User: How can a nanobody grip a site where greasy side chains lie among exposed backbone groups and a few charges? The target is a DUF5640 domain-containing protein from Gammaproteobacteria.

Target: MNHLTRSYKLFAVVCLSAFLFACASTPNYSEYILGQWDTEISGFPITLEYSDTEISVIGFGQSIPYVLEGNTISFEFQGMQVSTIEIVSDNEMVHTNTTTQAEQTMKRKL

Starting nanobody: QVQLVESGGGPVEAGGSLRLSCAASGRPPKRYVAAWFRQAPGKEREFLSVLLGNGIIMSIADSVKGRFTMSRDPAKITVYLQMNGLKPEDTAVYYCAAVEYTGDIDYLDPSDYDDWGQGTQVTVSS

Predicted starting complex, target first:
Amino acid sequence: MNHLTRSYKLFAVVCLSAFLFACASTPNYSEYILGQWDTEISGFPITLEYSDTEISVIGFGQSIPYVLEGNTISFEFQGMQVSTIEIVSDNEMVHTNTTTQAEQTMKRKL
Amino acid sequence: QVQLVESGGGPVEAGGSLRLSCAASGRPPKRYVAAWFRQAPGKEREFLSVLLGNGIIMSIADSVKGRFTMSRDPAKITVYLQMNGLKPEDTAVYYCAAVEYTGDIDYLDPSDYDDWGQGTQVTVSS
């Protein structure tokens, strides 16, 4: 009785730990970032659009290719820009520029 | 309300350079957009480049990318267009334009701009 009960509790803990580990290990950043996001550049409210391969600013007609590796995004805009992405929720992310440490909050445009 | 005056145009040989200036009088909105356009004879007005009032360049036309550079003087209400490697097909009247930034219009479209200079002629000889 105690051995079977102990084995069930250990098995349940292992399954729960594996579930939590799997949920935390590999967000799909490439699918997460797709679409339109509201943000701000130096006091200017802007909307960004991410396609599979490019970033554009709505109203300015130009697209810039980006590279996404894990949670790190890079693109050429007035020099090479490299940021890490933090997923806050389904509809909010924060990009932190790796050189300047500037944070840019982005909210998904619904 | 802002009045815009372009300067720095003129004749230039192919391969040469010019720097256009757009001086503003009055007080621009806190959030404005400034752009350069050009119009060759018999053609529609062509978008060249646009920046936010803080100096960030938001777009540049592919036809001039690598040759033309837009900038502003942070100490003055003045924007510039540096034109290098000029070609005869760059012959046009060059205009600067400005509008209040609202985020909901097409800033490459000349019909969306409220304030325009009178233009400066650039003539590139072969």

Advisor: It has to cover nonpolar surface while giving partners to the polar groups it buries. All structures and outcomes here are computed predictions, plausible but unconfirmed by measurement. Numbering runs sequentially along each chain, without an antibody scheme. Each trial mutates the incumbent, the best binder so far, and is compared with it.

User: What does Y101R in CDR3 do?

Advisor: It ranks worse. The tyrosine lies against target F44, P45 and F60 and hydrogen-bonds to the P45 backbone. Arginine keeps that bond but touches only F44, and binder R31 loses its bond to the target G43 backbone. The ring probably covers this nonpolar patch better than a flexible, charged chain.

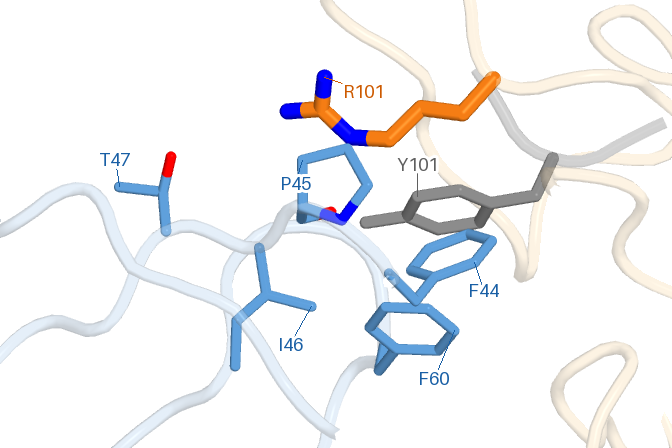
Y101R, with the old side chain gray, the new one orange, and target residues including F44, P45 and F60 blue. Dashes in these pictures mark polar contacts in a single prediction; a bond that most other predictions lack is treated as absent in the text.

User: And D106S with L108F, both in CDR3?

Advisor: Predicted binding is weaker. Binder position 106 still only grazes target G59, and phenylalanine meets target F60 and G61 as leucine does. The contacts neither explain the loss nor single out a mutation.

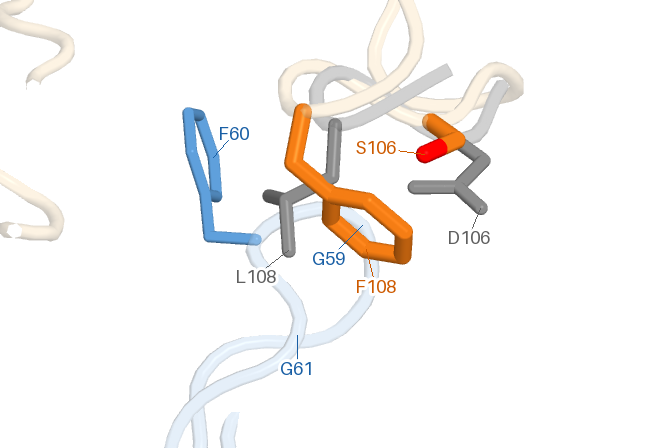
L108F and D106S beside target G59, F60 and G61.

User: What about S59I in CDR2?

Advisor: Computed binding goes down sharply. Serine hydrogen-bonds to target Q62 and the F60 backbone, whereas isoleucine only touches those residues. Bonds from binder R31, I60 and Y101 vanish too, suggesting that the small hydroxyl helps seat the wider interface.

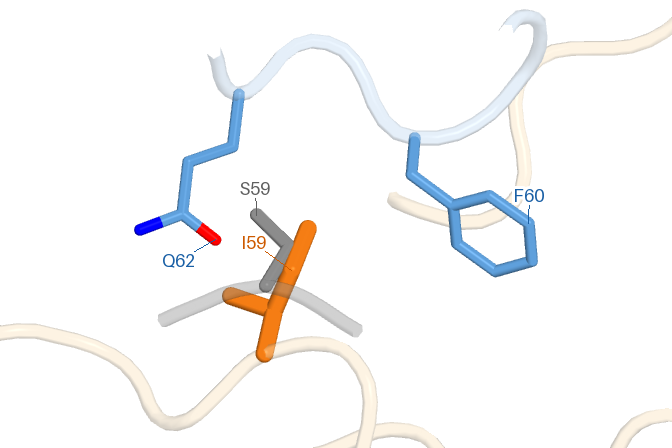
S59I with target F60 and Q62.

User: How does L108Y fare?

Advisor: It comes out behind in the prediction. Tyrosine keeps leucine's contacts and adds a hydrogen bond to the target F60 backbone, while contacts with target I41 and I46 appear elsewhere. However, binder S59 loses its hold on target F60, and binder R31 its bond to target G43. The gains apparently cost more than they bring.

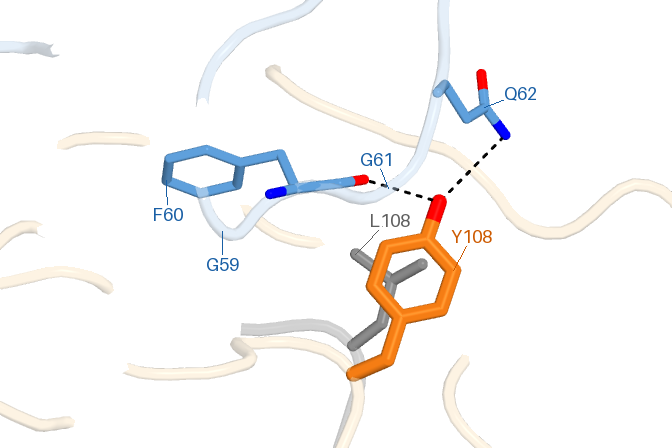
L108Y near target G59, F60, G61 and Q62.

User: Suppose R31Y in CDR1 joins Y107R and L108W in CDR3?

Advisor: That ranks far worse, and the binder cannot be placed reliably. In the incumbent, R31 reaches target G43, F44 and P45, while binder Y107 and L108 cover the target loop from G59 to G61. Both areas change at once, so no single mutation can be blamed.

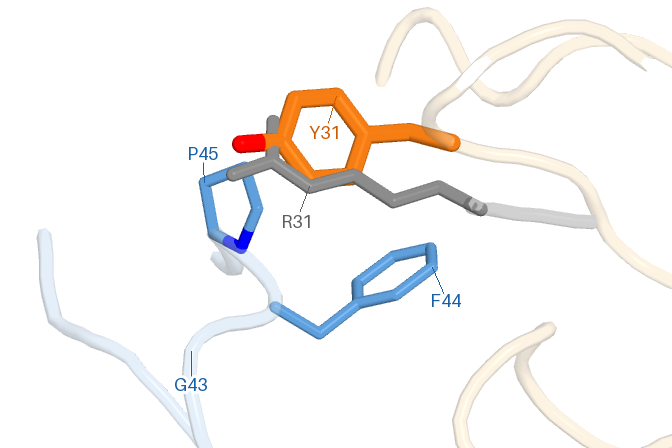
R31Y with target G43, F44 and P45.

User: What happens with L52Y in CDR2 plus Y101E?

Advisor: Predicted binding is much weaker, with no dependable arrangement of the complex. Both original side chains rest against target F44 and F60. Added bulk or charge could disturb that patch, but this trial cannot separate the two.

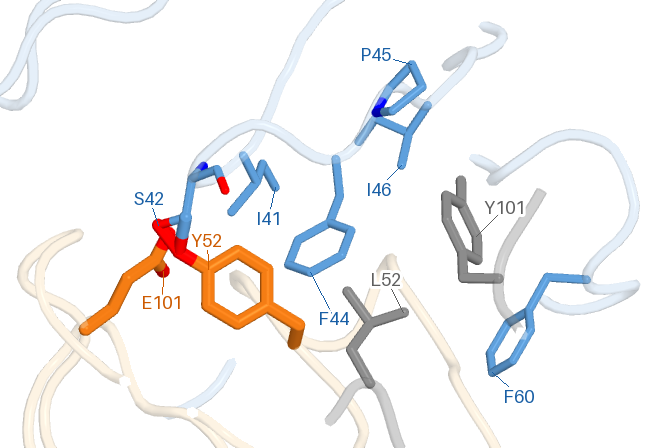
L52Y and Y101E near target F44, P45 and F60.

User: And V33F in CDR1?

Advisor: It falls far behind in the prediction. Valine just brushes target F60, and with phenylalanine the binder's placement becomes uncertain. Perhaps there is no room for a ring, since a light contact need not mean empty space.

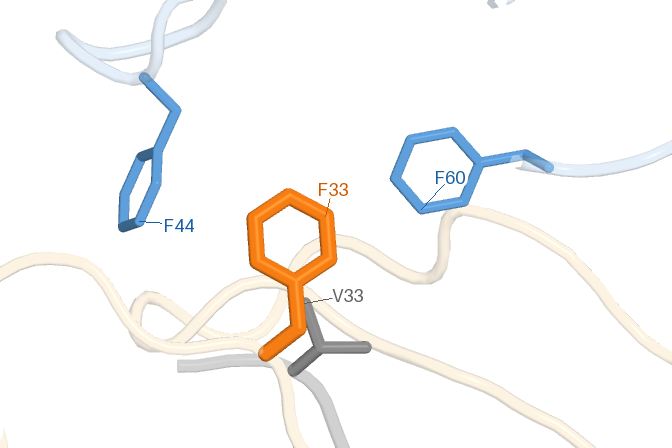
V33F beside target F44 and F60.

User: How about I56F and S59L in CDR2?

Advisor: Computed binding drops steeply, leaving no trustworthy pose. The original isoleucine leans on target F77, and the serine bonds to target F60 and Q62. Losing the hydroxyl would fit the S59I result, though I56F may contribute.

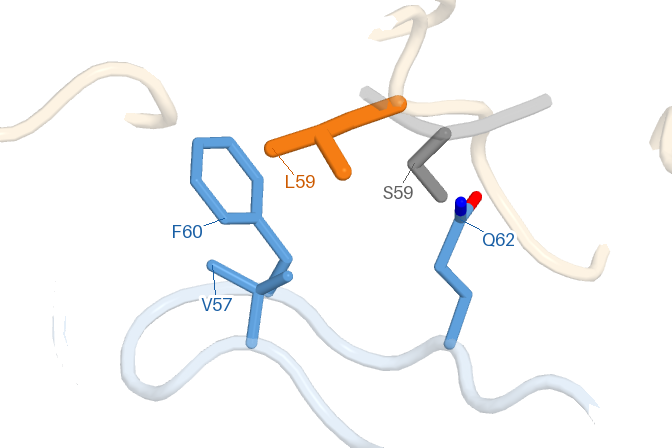
S59L with target V57, F60 and Q62.

User: What does Y32V in CDR1 change?

Advisor: The ranking is about the same, so the incumbent stays. Either residue only skims target F44. Binder N54 gains a bond to target S42 and binder Y101 a contact with target I46, without evident benefit.

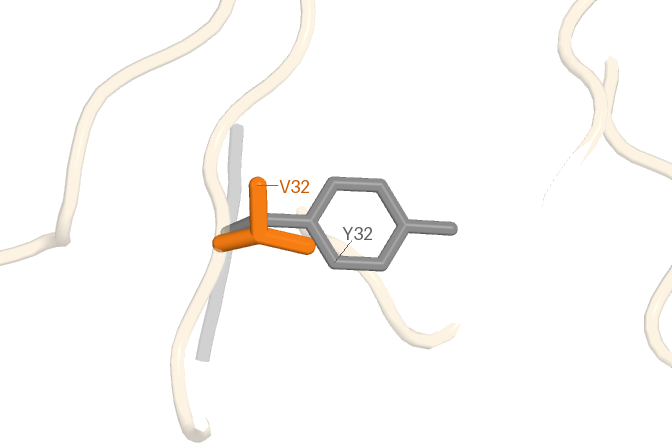
Y32V, with no target residue close enough to draw.

User: What about Y101E alone?

Advisor: It ranks far worse, with no credible placement. Tyrosine's coverage of target F44, P45 and F60 is probably beyond a short carboxylate, which is also costly to strip of water. This mutation could by itself account for the earlier loss alongside L52Y.

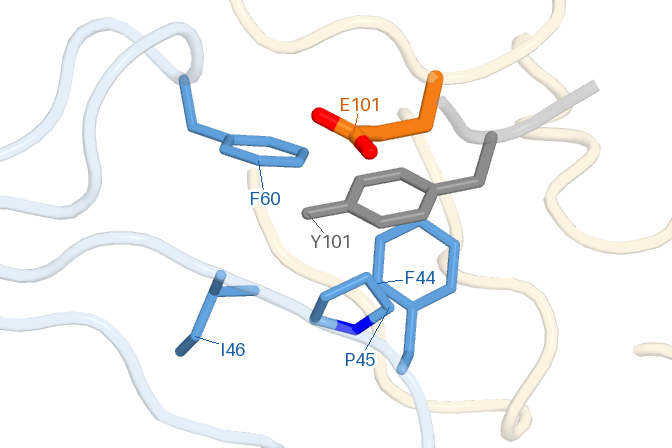
Y101E with target F44, P45, I46 and F60.

User: And L108H?

Advisor: Predicted binding weakens. Histidine touches target F60 and bonds to its backbone but gives up target G61, and binder S59 and I60 lose contacts with target Q62. Every ring tried here accompanies a loss, so leucine's branched aliphatic shape may simply fit better.

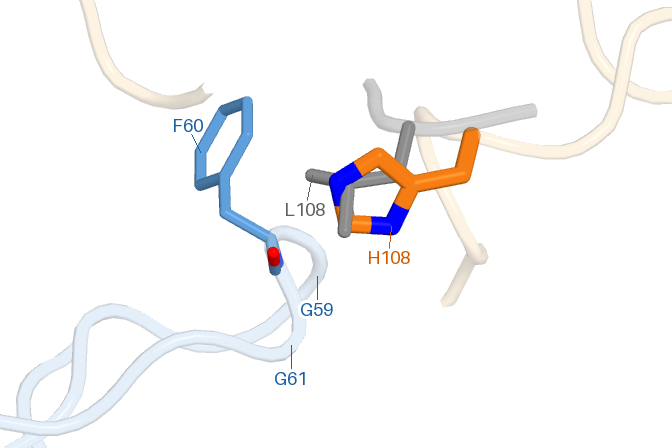
L108H beside target G59, F60 and G61.

User: How does M58V in CDR2 do?

Advisor: It comes out behind in the prediction. Methionine nestles against target V57 and F60, while valine only grazes target Q62 and F77. The shorter chain seems unable to reach the same hydrophobic surface.

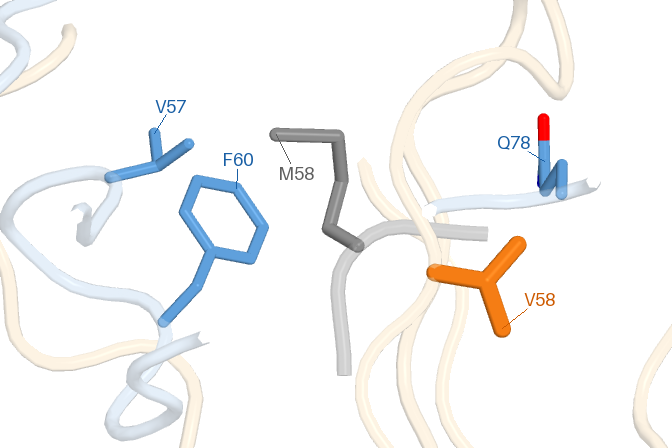
M58V near target V57, F60 and Q78.

User: What about R31K with G103K in CDR3?

Advisor: The pair ranks better and becomes the incumbent. Binder K31 keeps the bond to the target G43 backbone and the F44 contact, though not the one with P45. Where glycine has no steady partner, binder K103 forms a salt bridge with target D38 and lies along P45 and I46, albeit near the target's positive K109. That added reach plausibly helps, but neither mutation is tested alone.

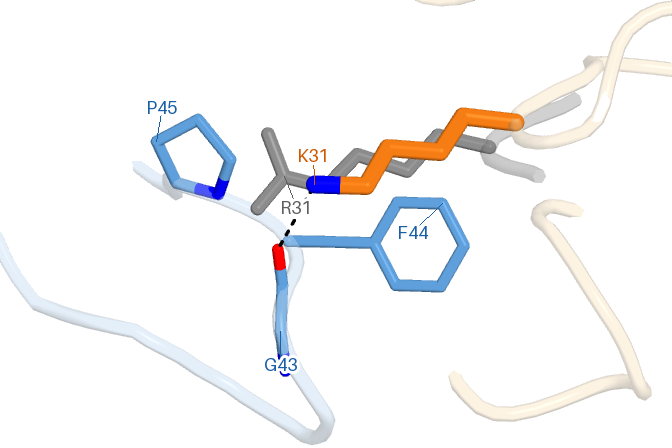
R31K with target G43, F44 and P45.

User: What follows from Y107L in CDR3?

Advisor: Computed binding goes down a long way. Leucine retains both the backbone-to-backbone bond with target G59 and the contact with target F60, so the contacts leave this loss unexplained.

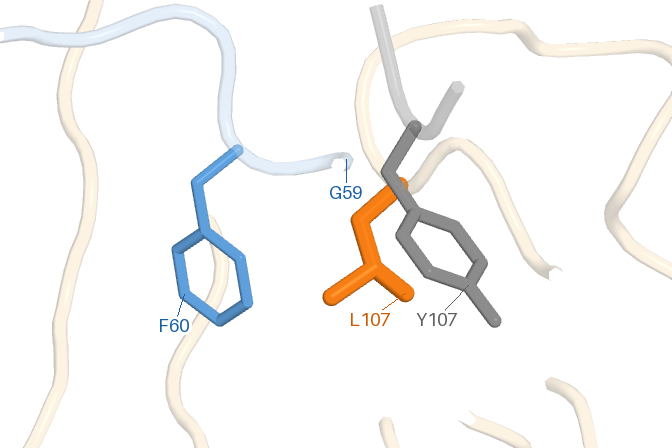
Y107L beside target G59 and F60.

User: And G55D in CDR2?

Advisor: Predicted binding is essentially unchanged, and the mutation is not kept. A glancing contact with target Q78 becomes a hydrogen bond from the binder backbone, while binder L52 loses target F60. The two changes may cancel.

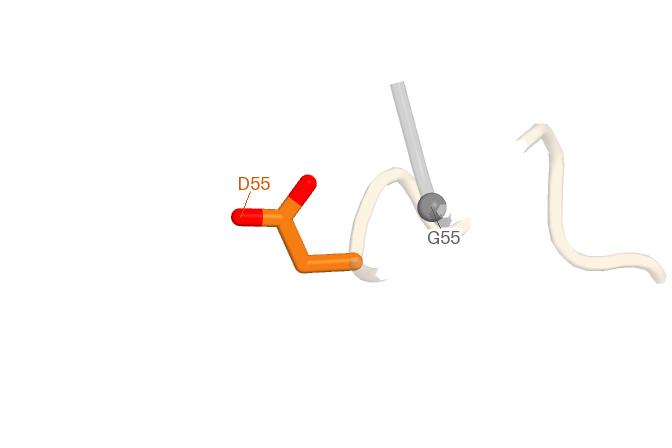
G55D, with no target residue near enough to show.

User: What do N54S and I57V in CDR2 do with I105L in CDR3?

Advisor: They come out ahead in the prediction, and all are carried forward. Binder S54 hydrogen-bonds to target S42, whereas the outgoing incumbent's asparagine has no stable contact. Binder position 57 trades target V57 and F60 for faint contact with F77 and Q78, and binder position 105 still skims target G59. The new bond may help, but the credit belongs to the set.

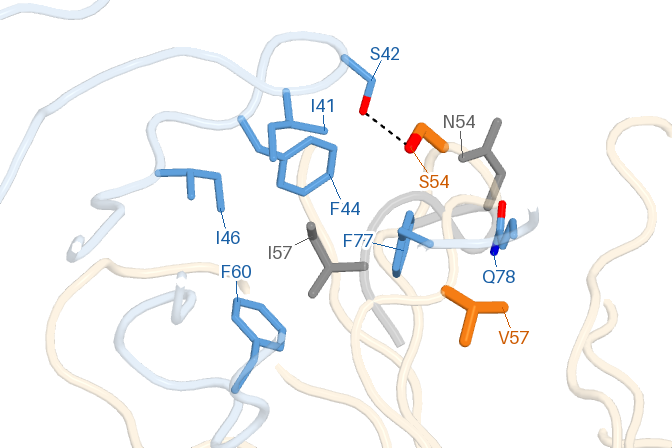
I57V and N54S among target residues including S42, F60, F77 and Q78.

User: How does D106P in CDR3 fare?

Advisor: Computed binding goes up, making this the incumbent. Proline, like aspartate, hardly meets target G59. Nearby, though, binder D104 gains a hydrogen bond to target T47 and contact with I58. Binder K103 takes over target I46 from binder Y101, and binder L108 lets go of target G61. Proline's restricted backbone may shape the loop so that its neighbours engage.

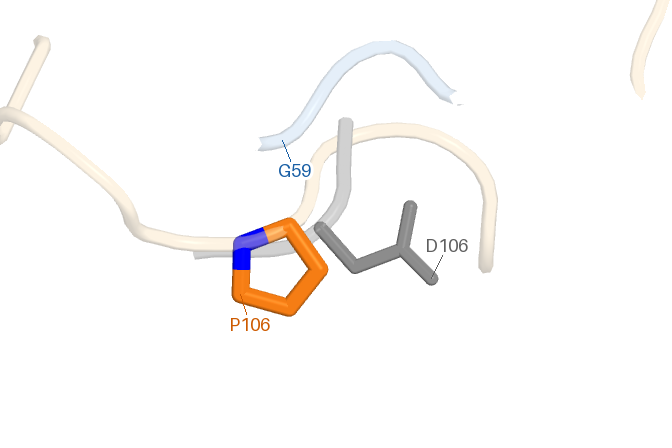
D106P beside target G59.

User: What about Y101G?

Advisor: It ranks far worse, and no reliable complex emerges. Glycine removes the ring that spans target F44, P45 and F60, probably leaving a hole in the middle of the interface.

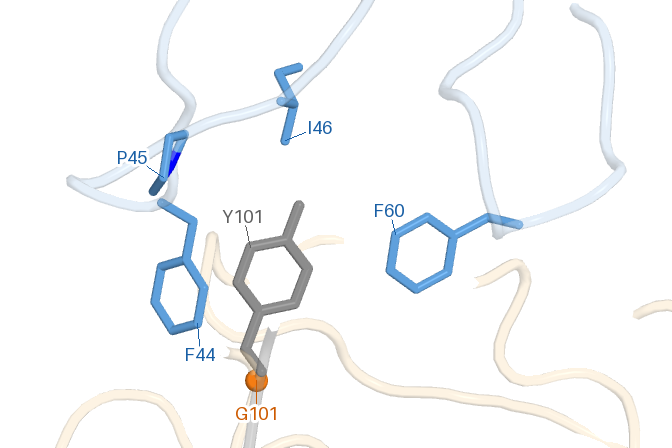
Y101G laid onto the earlier design's pose, with target F44, P45, I46 and F60.

User: And V57I in CDR2 with L105R in CDR3?

Advisor: The prediction comes out about level, so the incumbent stands. Before and after, binder position 57 only brushes target F77 and Q78, and binder position 105 target I58 and G59. Both appear peripheral here.

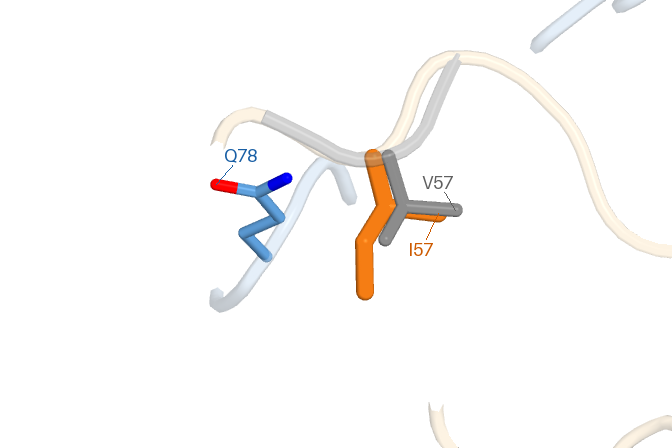
V57I near target Q78.

User: Which design is best overall?

Advisor: It carries R31K, N54S, I57V, G103K, I105L and D106P, and ranks far better than the start, with a confidently predicted interface.

Its sequence: QVQLVESGGGPVEAGGSLRLSCAASGRPPKKYVAAWFRQAPGKEREFLSVLLGSGIVMSIADSVKGRFTMSRDPAKITVYLQMNGLKPEDTAVYYCAAVEYTKDLPYLDPSDYDDWGQGTQVTVSS

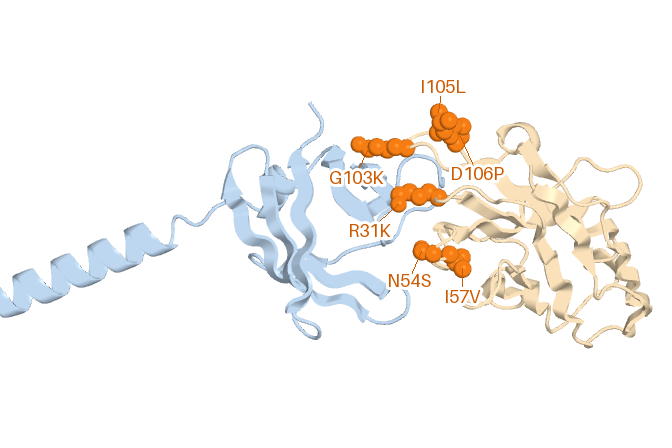
The final complex, with the target pale blue, the binder pale orange and side chains that differ from the start as orange spheres.

User: So what does this target want from a binder?

Advisor: The predictions favor a close-fitting nonpolar cover over target F44, P45 and F60. On the binder, that means tyrosines at 101 and 107, aliphatic side chains at 50, 52 and 108, and methionine's reach at 58. Binder I56 extends the cover to target I41 and F77.

Around that core, they favor hydrogen bonds to the exposed target backbone: binder K31 to G43, Y101 to P45, Y107 to G59 and the small S59 to F60. The best design also pairs binder S54 with target S42, binder K103 with target D38, and binder D104 with target T47 and K109, with proline at binder 106 probably shaping that CDR3 stretch.

On the binder, the predictions argue against charge or a missing ring at 101, leucine at 107, rings at 33 or 108, a shorter chain at 58, and a larger greasy residue at 59. An extra hydrogen bond appears to offer little when it displaces contacts already in place.